A tyrosine on a helix of the target, 7,8-dihydroneopterin aldolase from Chloroflexota, lies amid the site recognized by this antibody Fv, with nonpolar side chains beside it and polar loop residues beyond the helix end. Nothing here was measured experimentally; all structures and binding effects are computed predictions.

Target sequence: MDKIFIRNLKAIGTLGIHPHEQKTPREILVSVELSTDISRAAENDDIHATINYATLARSIQAYINTHVFLTIEALIEALAVEILHNPLIEELWLRVEKPGAVPNADMVGVEISRRRTD

Starting Fv: VH: EVQLVESGGGLVQPGGSLRLSCAASGFTFSKHDMNWVRQAPGKGLEWVGEIHTKAVSYTTHYAESVKGRFTISRDDSKNSLYLQMNSLKTEDTAVYYCARLVFAFSYDDGEIGVLDPWGQGTTVTVSS VL: DIVMTQTPLSLSVTPGQPASISCKSSQSLLELKVENTFNWVLQKPGQSPQRLIYEVSKRASGVPDRFSGSGSGTDFTLKISRVEAEDVGVYYCMQKFRLLTFGQGTKLEIK

Co-folded model of the target and the binder:
């Protein structure tokens, strides 16, 4: 299964269990890998037969901008559900990262893999 | 056909309560964030609040003008959205719309962050 | 909360002439990375609101190409290159960062 990816997409959102984190939006990094069939788009140069990764990136940013989360786990699970609404996506790998959230660590985050369930 | 239909509007006295309903059809209701928006007579649109999906524990947010008095809920098994309005004031007089917030996750054409569809609205009048 | 301020609040336009509506946000939507939630909404007389422009500049399905959106940061503009009778109504800008907010609306009328 072919893969399409977005790496280190920056989004601004509300994420964290502490009161100040719930009041002050922060930078969140999202990386995505999608398993899909690109052969139809490649064969005819047809953008409608593949995933529009620019639209996906904007959708991820908009989703994070408009939703409030306590935990990275809740955010990444919700995002997986939303992305897998697209029937062209068979499998999804996600990483969500919280830059600078832990002193002396550059990054903390959660990674998941999810498969379409029909 | 994607549709939203509001009901439950009417005349109520200040301090009273009223419950609005919004029936959804033509899409998978449980997968979408839902919103209430109101419009006072001769005035502009005012967002009332939102309810998210089960994936984020049905969290709700409200405009400051209704916080503490209004409660949004949903029943995904009935494809229905609700607005419980308590301690009603005359300034709550408006047409109330429900609207779906759409993300491109479901569409090839990539419309992002739109309110679509809107219902036809139901009128609430708060008067002595 | 992000306040959206529209100008003018009312327009009266001769058919065939251009129209321009401005919307200013109280905080930079670019810095917040939420420009992709900036929309224009149209409410025609006696109707429910309907989508018009999304992501600042993209026309929703079925919207004529005489409508265009532009802007960035705090300043956004809706333009109609040649106003037609069917364009009458109230135009709202909106954004969704945590809370959804609308502009006051701009009423477009035909002279």

The prefixes H: and L: mark the binder's heavy and light chains, and target residues have no prefix. Numbering is sequential along each chain. The starting design is the current lead until a candidate replaces it.

## Candidate 1: H:D33H and H:F103N

In CDR-H1, H:D33 hydrogen-bonds to target H67, while H:F103 in CDR-H3 rests against A62, Y63 and H67. Substituting histidine and asparagine, respectively, is predicted to diminish binding. The complex cannot be modelled reliably, so there are no new contacts to explain the loss.

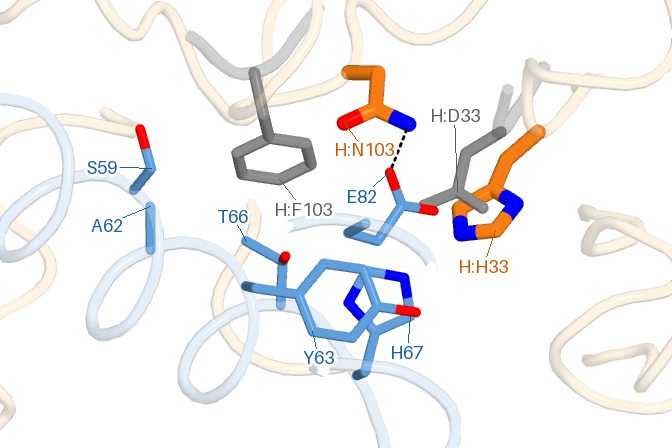
H:D33H and H:F103N near A62, Y63 and H67, with old side chains gray, new ones orange and target residues blue. In every panel, a dashed line is a polar contact in that particular model; the description keeps to bonds found in a majority of the models.

## Candidate 2: H:K31D and H:F103I

Aspartate replaces H:K31, which touches target H85, and isoleucine replaces the H:F103 ring on A62, Y63 and H67. Predicted binding is essentially unchanged, and neither substitution is kept. H:D31 still meets H85, while H:I103 holds A62 and Y63 and trades H67 for T66. An aromatic ring seems dispensable here.

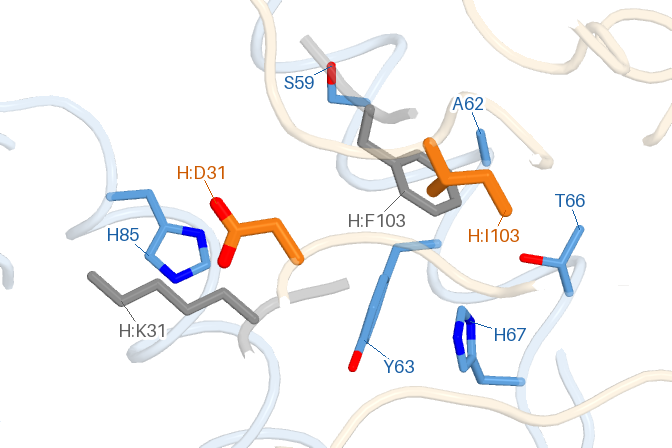
H:K31D and H:F103I with A62, Y63, T66, H67 and H85.

## Candidate 3: H:A104G

This substitution removes the methyl group of H:A104, a CDR-H3 residue that only grazes T55 and S59. The candidate outperforms the start in silico and becomes the current lead. Both H:G104 and H:F103 gain backbone hydrogen bonds to S59, and H:F103 also reaches T66. Glycine probably lets the loop settle against the helix.

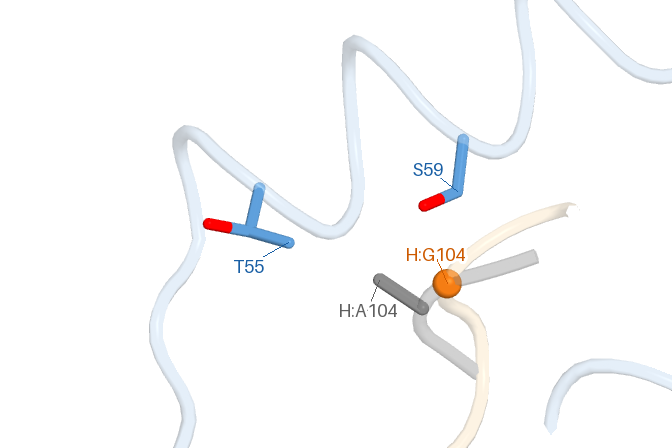
H:A104G beside T55 and S59.

## Candidate 4: H:F103I and H:I112V

H:F103 now bonds to S59 and contacts A62, Y63, T66 and H67, while H:I112, also in CDR-H3, leans on R58. With isoleucine and valine in their places, the Fv is predicted to bind more weakly. H:I103 retains only A62 and Y63, and H:V112 shifts to A62. Losing either the S59 bond or the R58 contact could be responsible.

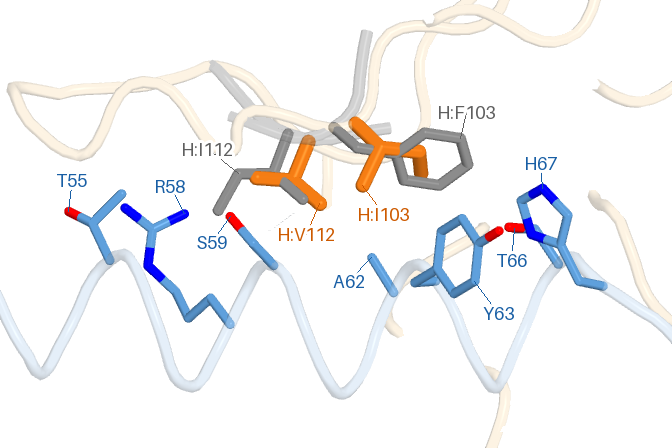
H:F103I and H:I112V with R58, S59, A62 and Y63.

## Candidate 5: H:F103L and L:V34A

Leucine takes the place of H:F103, with its S59 bond and contacts from A62 to H67, and alanine replaces L:V34, a CDR-L1 residue with no consistent target partner. The pair is predicted to boost binding greatly and joins H:G104 in the current lead.

H:L103 keeps the S59 bond, A62 and Y63, and L:A34 just brushes N65. Elsewhere, L:T37 gains A62 and H:A55 leaves A78. Smaller side chains may seat the Fv better on the helix, but neither substitution can be credited alone.

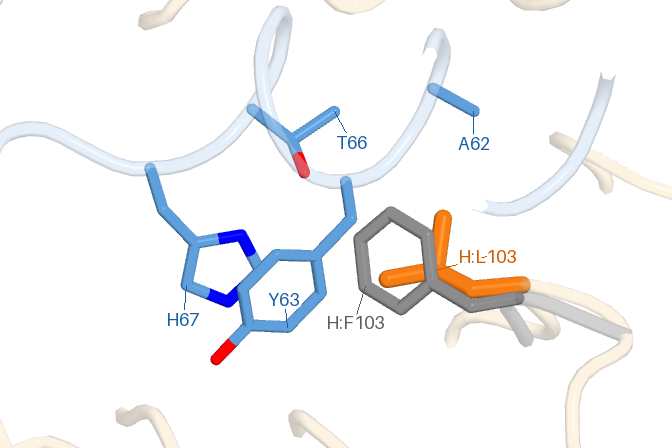
H:F103L beside A62, Y63, T66 and H67.

## Candidate 6: L:F97L

The ring of L:F97 in CDR-L3 spans I12, P25 and N65. Exchanging it for leucine is predicted to diminish binding sharply. L:L97 touches only N65, and although H:H52 gains a bond to H67, L:N36 loses its bond to R58 and L:T37 leaves A62. Leucine appears too short to reach the nonpolar I12 and P25.

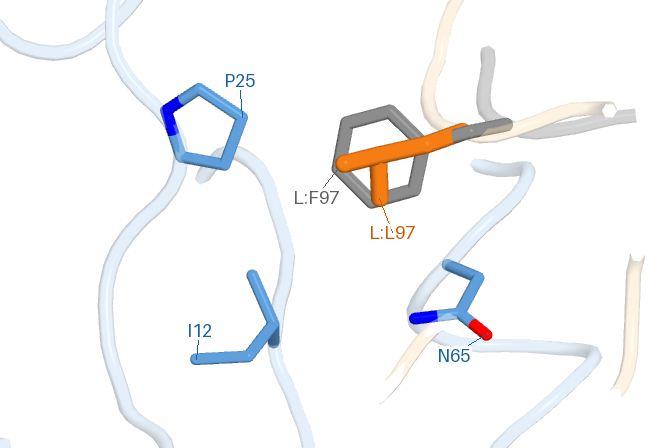
L:F97L with I12, P25 and N65.

## Candidate 7: L:T37L

L:T37 in CDR-L1 lies against A62 and N65. A leucine here performs about as well in silico, and the current lead keeps threonine. L:L37 has the same partners, suggesting room for a larger side chain. A new contact between H:V56 and H67 may offset the lost bond from L:N36 to R58.

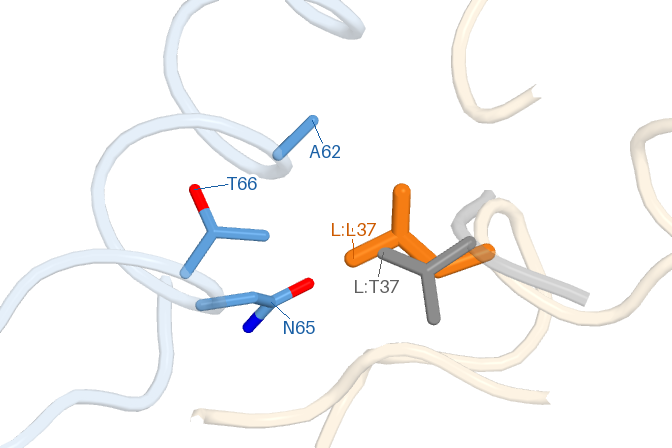
L:T37L next to A62, N65 and T66.

## Candidate 8: H:H52G and L:R98P

H:H52 in CDR-H2 touches H67. L:R98 in CDR-L3 hydrogen-bonds to T14 and the Q22 backbone, pairs backbone to backbone with N65, and contacts V68. Substituting glycine and proline leaves predicted binding about level, and neither is carried forward.

H:G52 has no stable contact, while L:P98 sits on T66 and V68. Contacts with R58 and A62 are lost elsewhere, but gains such as a bond from L:K96 to the T66 backbone may compensate.

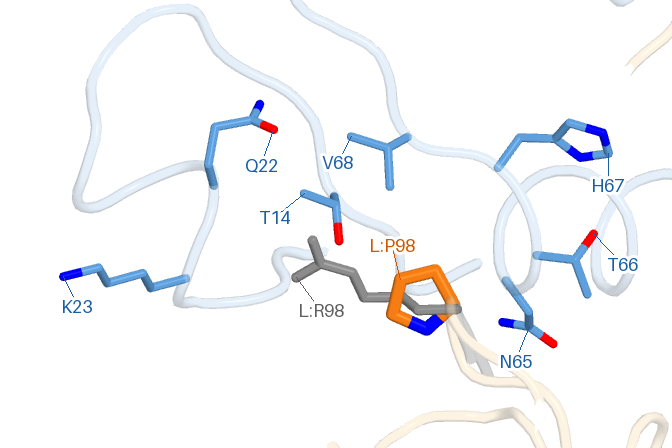
L:R98P among T14, Q22, N65, T66 and V68.

## Candidate 9: H:I112N

Polar asparagine replaces H:I112, which lies along R58 and S59. The result underperforms the current lead in silico. H:N112 hydrogen-bonds to S59 and touches A62 but leaves R58, while H:L103 loses its own S59 bond and L:E55 its packing against R58. The new bond seems merely to displace an existing one, at a cost in packing.

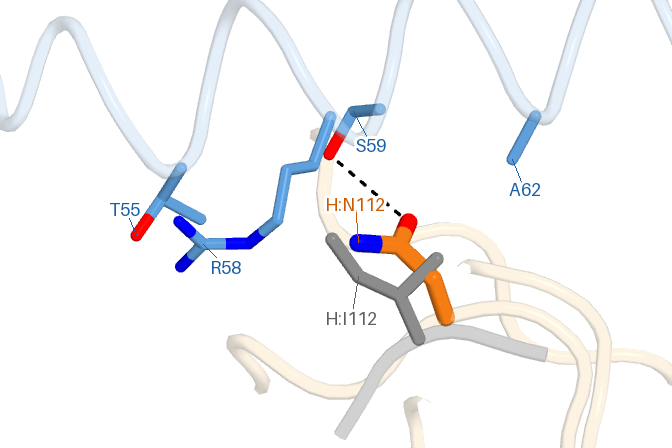
H:I112N with R58, S59 and A62.

## Candidate 10: H:E50L and H:I112L

Leucines replace both H:E50, which skims T66, and H:I112, on R58 and S59. This Fv is predicted to bind more weakly. H:L112 keeps those partners and adds A62, whereas H:L50 makes no lasting contact. Target H67 loses its bond to H:D33 and gains one to H:H52. That rearrangement may be the cost, though the two substitutions cannot be separated.

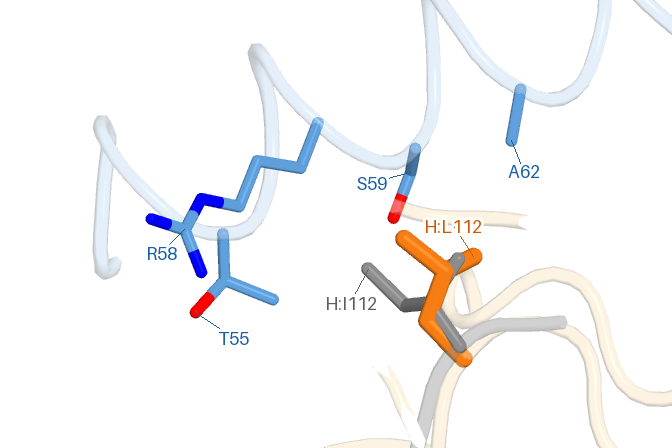
H:I112L beside R58, S59 and A62.

## Candidate 11: H:F105I and L:T37N

H:F105 in CDR-H3 nestles between helices, among L56, S59, I60, Y63, E82 and I83, and L:T37 meets A62 and N65. Changing them to isoleucine and asparagine is predicted to diminish binding. H:I105 retains only I60, E82 and I83, and H:L103 loses Y63 and its S59 bond. New hydrogen bonds, from L:N37 to N65 and H:S106 to L56, apparently cannot make up the difference.

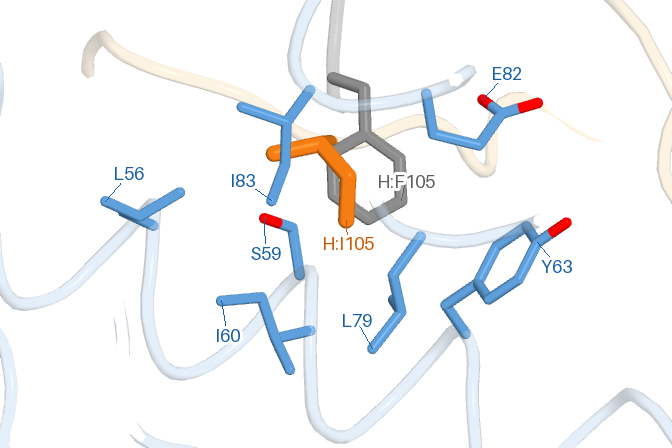
H:F105I among L56, I60, Y63, E82 and I83.

## Candidate 12: H:I112Y and L:R98L

Tyrosine replaces H:I112 on R58 and S59, and leucine replaces L:R98, which engages T14, Q22, N65 and V68. In silico, the candidate underperforms by a wide margin. H:Y112 hydrogen-bonds to R58, but L:L98 keeps only the N65 backbone bond, and H:L103 loses Y63 and its S59 bond. Both the bulky tyrosine and the missing arginine contacts may contribute.

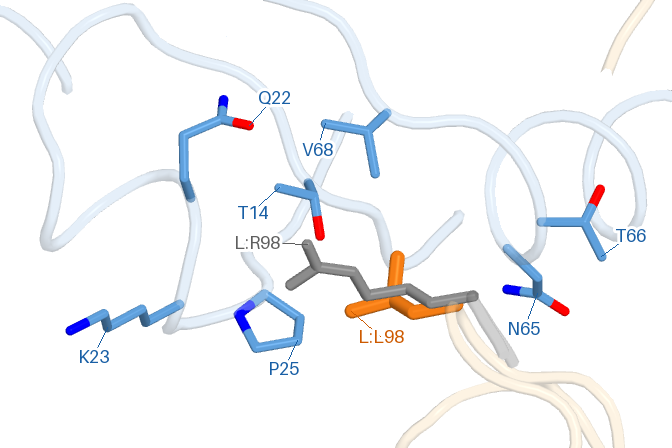
L:R98L with T14, Q22, N65 and V68.

## Candidate 13: L:L32V and L:F97Y

L:L32, at the fringe of I12 and N65, becomes valine, and L:F97, on I12, P25 and N65, becomes tyrosine. Much weaker binding is predicted. L:V32 remains just as marginal, whereas L:Y97 holds only P25. The added hydroxyl is the likelier cause, perhaps displacing the ring, although it is not tested alone.

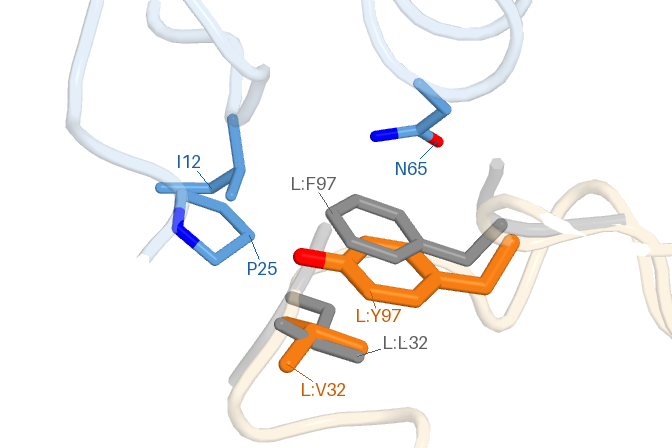
L:L32V and L:F97Y near I12, P25 and N65.

## Candidate 14: H:F105R and L:R98K

Arginine replaces H:F105 in its pocket between the helices, and lysine replaces L:R98, the partner of T14, Q22, N65 and V68. Together they are predicted to diminish binding. H:R105 touches only H85, and L:K98 keeps N65 and V68 but loses T14 and Q22. A charged group probably suits the largely nonpolar pocket poorly, though the lysine may share responsibility.

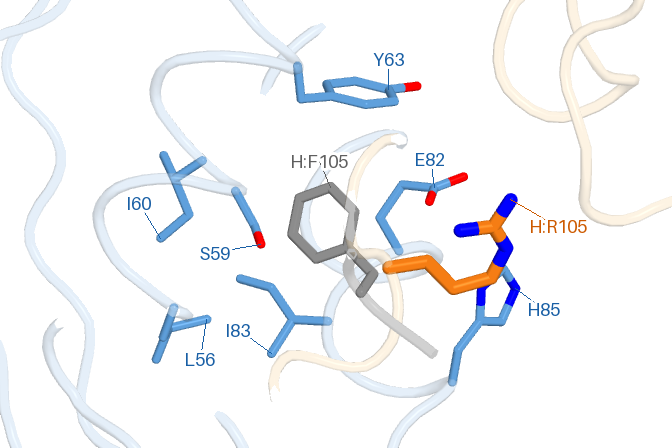
H:F105R with L56, I60, Y63, I83 and H85.

## Candidate 15: H:F105I

Isoleucine now replaces H:F105 without a second substitution, removing the ring that contacts L56, S59, I60, Y63, E82 and I83. The candidate underperforms in silico. H:I105 loses L56 and S59, and H:L103 its S59 bond, although H:Y107 picks up I51 and L56. Hydrophobicity alone seems insufficient, and the pocket probably needs the ring's size and shape.

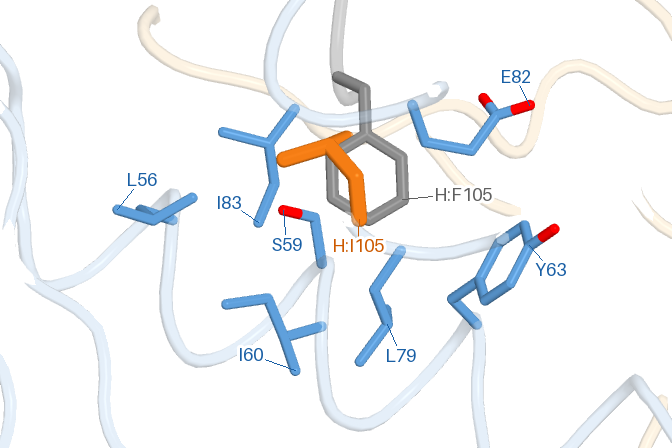
H:F105I beside L56, S59, I60, Y63 and I83.

## Candidate 16: L:N36D

L:N36 in CDR-L1 lies against R58 and hydrogen-bonds to its backbone. With aspartate here, the Fv is predicted to bind more weakly. L:D36 scarcely reaches R58 despite their opposite charges, and L:T37 leaves A62. The likely reason is that asparagine can donate a hydrogen bond to a backbone carbonyl, which aspartate cannot.

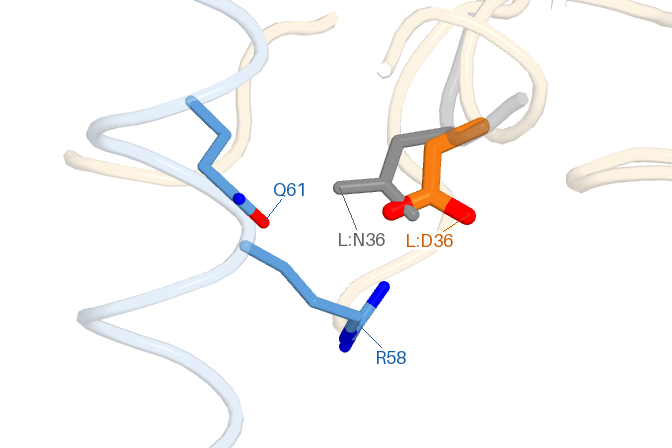
L:N36D near R58 and Q61.

## Candidate 17: H:H52S and L:A34V

Serine replaces H:H52, which rests on H67, and L:A34, in faint contact with N65, returns to valine. Predicted binding falls steeply. H:S52 hardly meets H67, and L:V34 presses on N65, while L:T37 loses A62 and L:R98 its Q22 bond. Since candidate 8 tolerates losing H:H52, crowding by valine is a plausible cause, but neither candidate isolates a substitution.

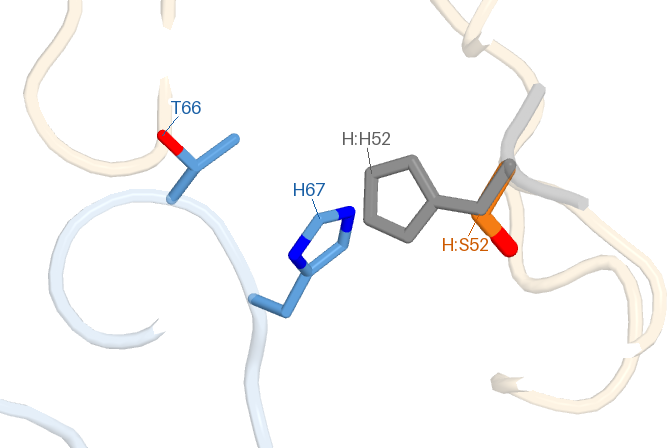
H:H52S beside T66 and H67.

## What the target favors

Candidate 5 is the best design overall. It carries H:F103L, H:A104G and L:V34A and is predicted to bind far more tightly than the start, with a confidently modelled interface.

Final Fv: VH: EVQLVESGGGLVQPGGSLRLSCAASGFTFSKHDMNWVRQAPGKGLEWVGEIHTKAVSYTTHYAESVKGRFTISRDDSKNSLYLQMNSLKTEDTAVYYCARLVLGFSYDDGEIGVLDPWGQGTTVTVSS VL: DIVMTQTPLSLSVTPGQPASISCKSSQSLLELKAENTFNWVLQKPGQSPQRLIYEVSKRASGVPDRFSGSGSGTDFTLKISRVEAEDVGVYYCMQKFRLLTFGQGTKLEIK

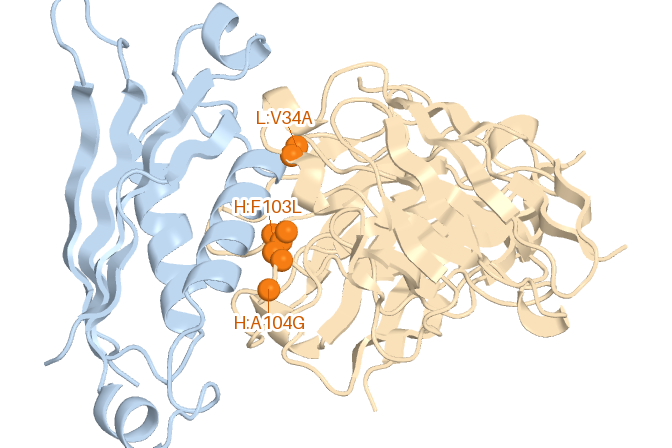
The final complex, with the target pale blue, the binder pale orange and side chains that differ from the start as orange spheres.

The predictions favor phenylalanine as an anchor on each chain: H:F105 in the pocket lined by L56, I60, Y63 and I83, and L:F97 across I12, P25 and N65. Along the helix, they favor glycine at H:104 and a nonpolar residue at H:103 that covers A62 and Y63 while keeping the backbone bond to S59. Leucine there, paired with a small alanine at L:34, does best, and no candidate that replaces H:I112 against R58 matches the lead it comes from.

Polar contacts surround this core. L:N36 appears to be needed as a hydrogen-bond donor, H:D33 bonds to H67, and L:E55 forms a salt bridge with R58. L:R98 reaches T14 and Q22, although proline is tolerated there in one pairing.

The predictions argue against aliphatic or more polar replacements for the anchor rings, an acid at L:36 and, less certainly, extra bulk at L:34. They also disfavor new hydrogen bonds that come at the expense of CDR-H3's existing fit around S59.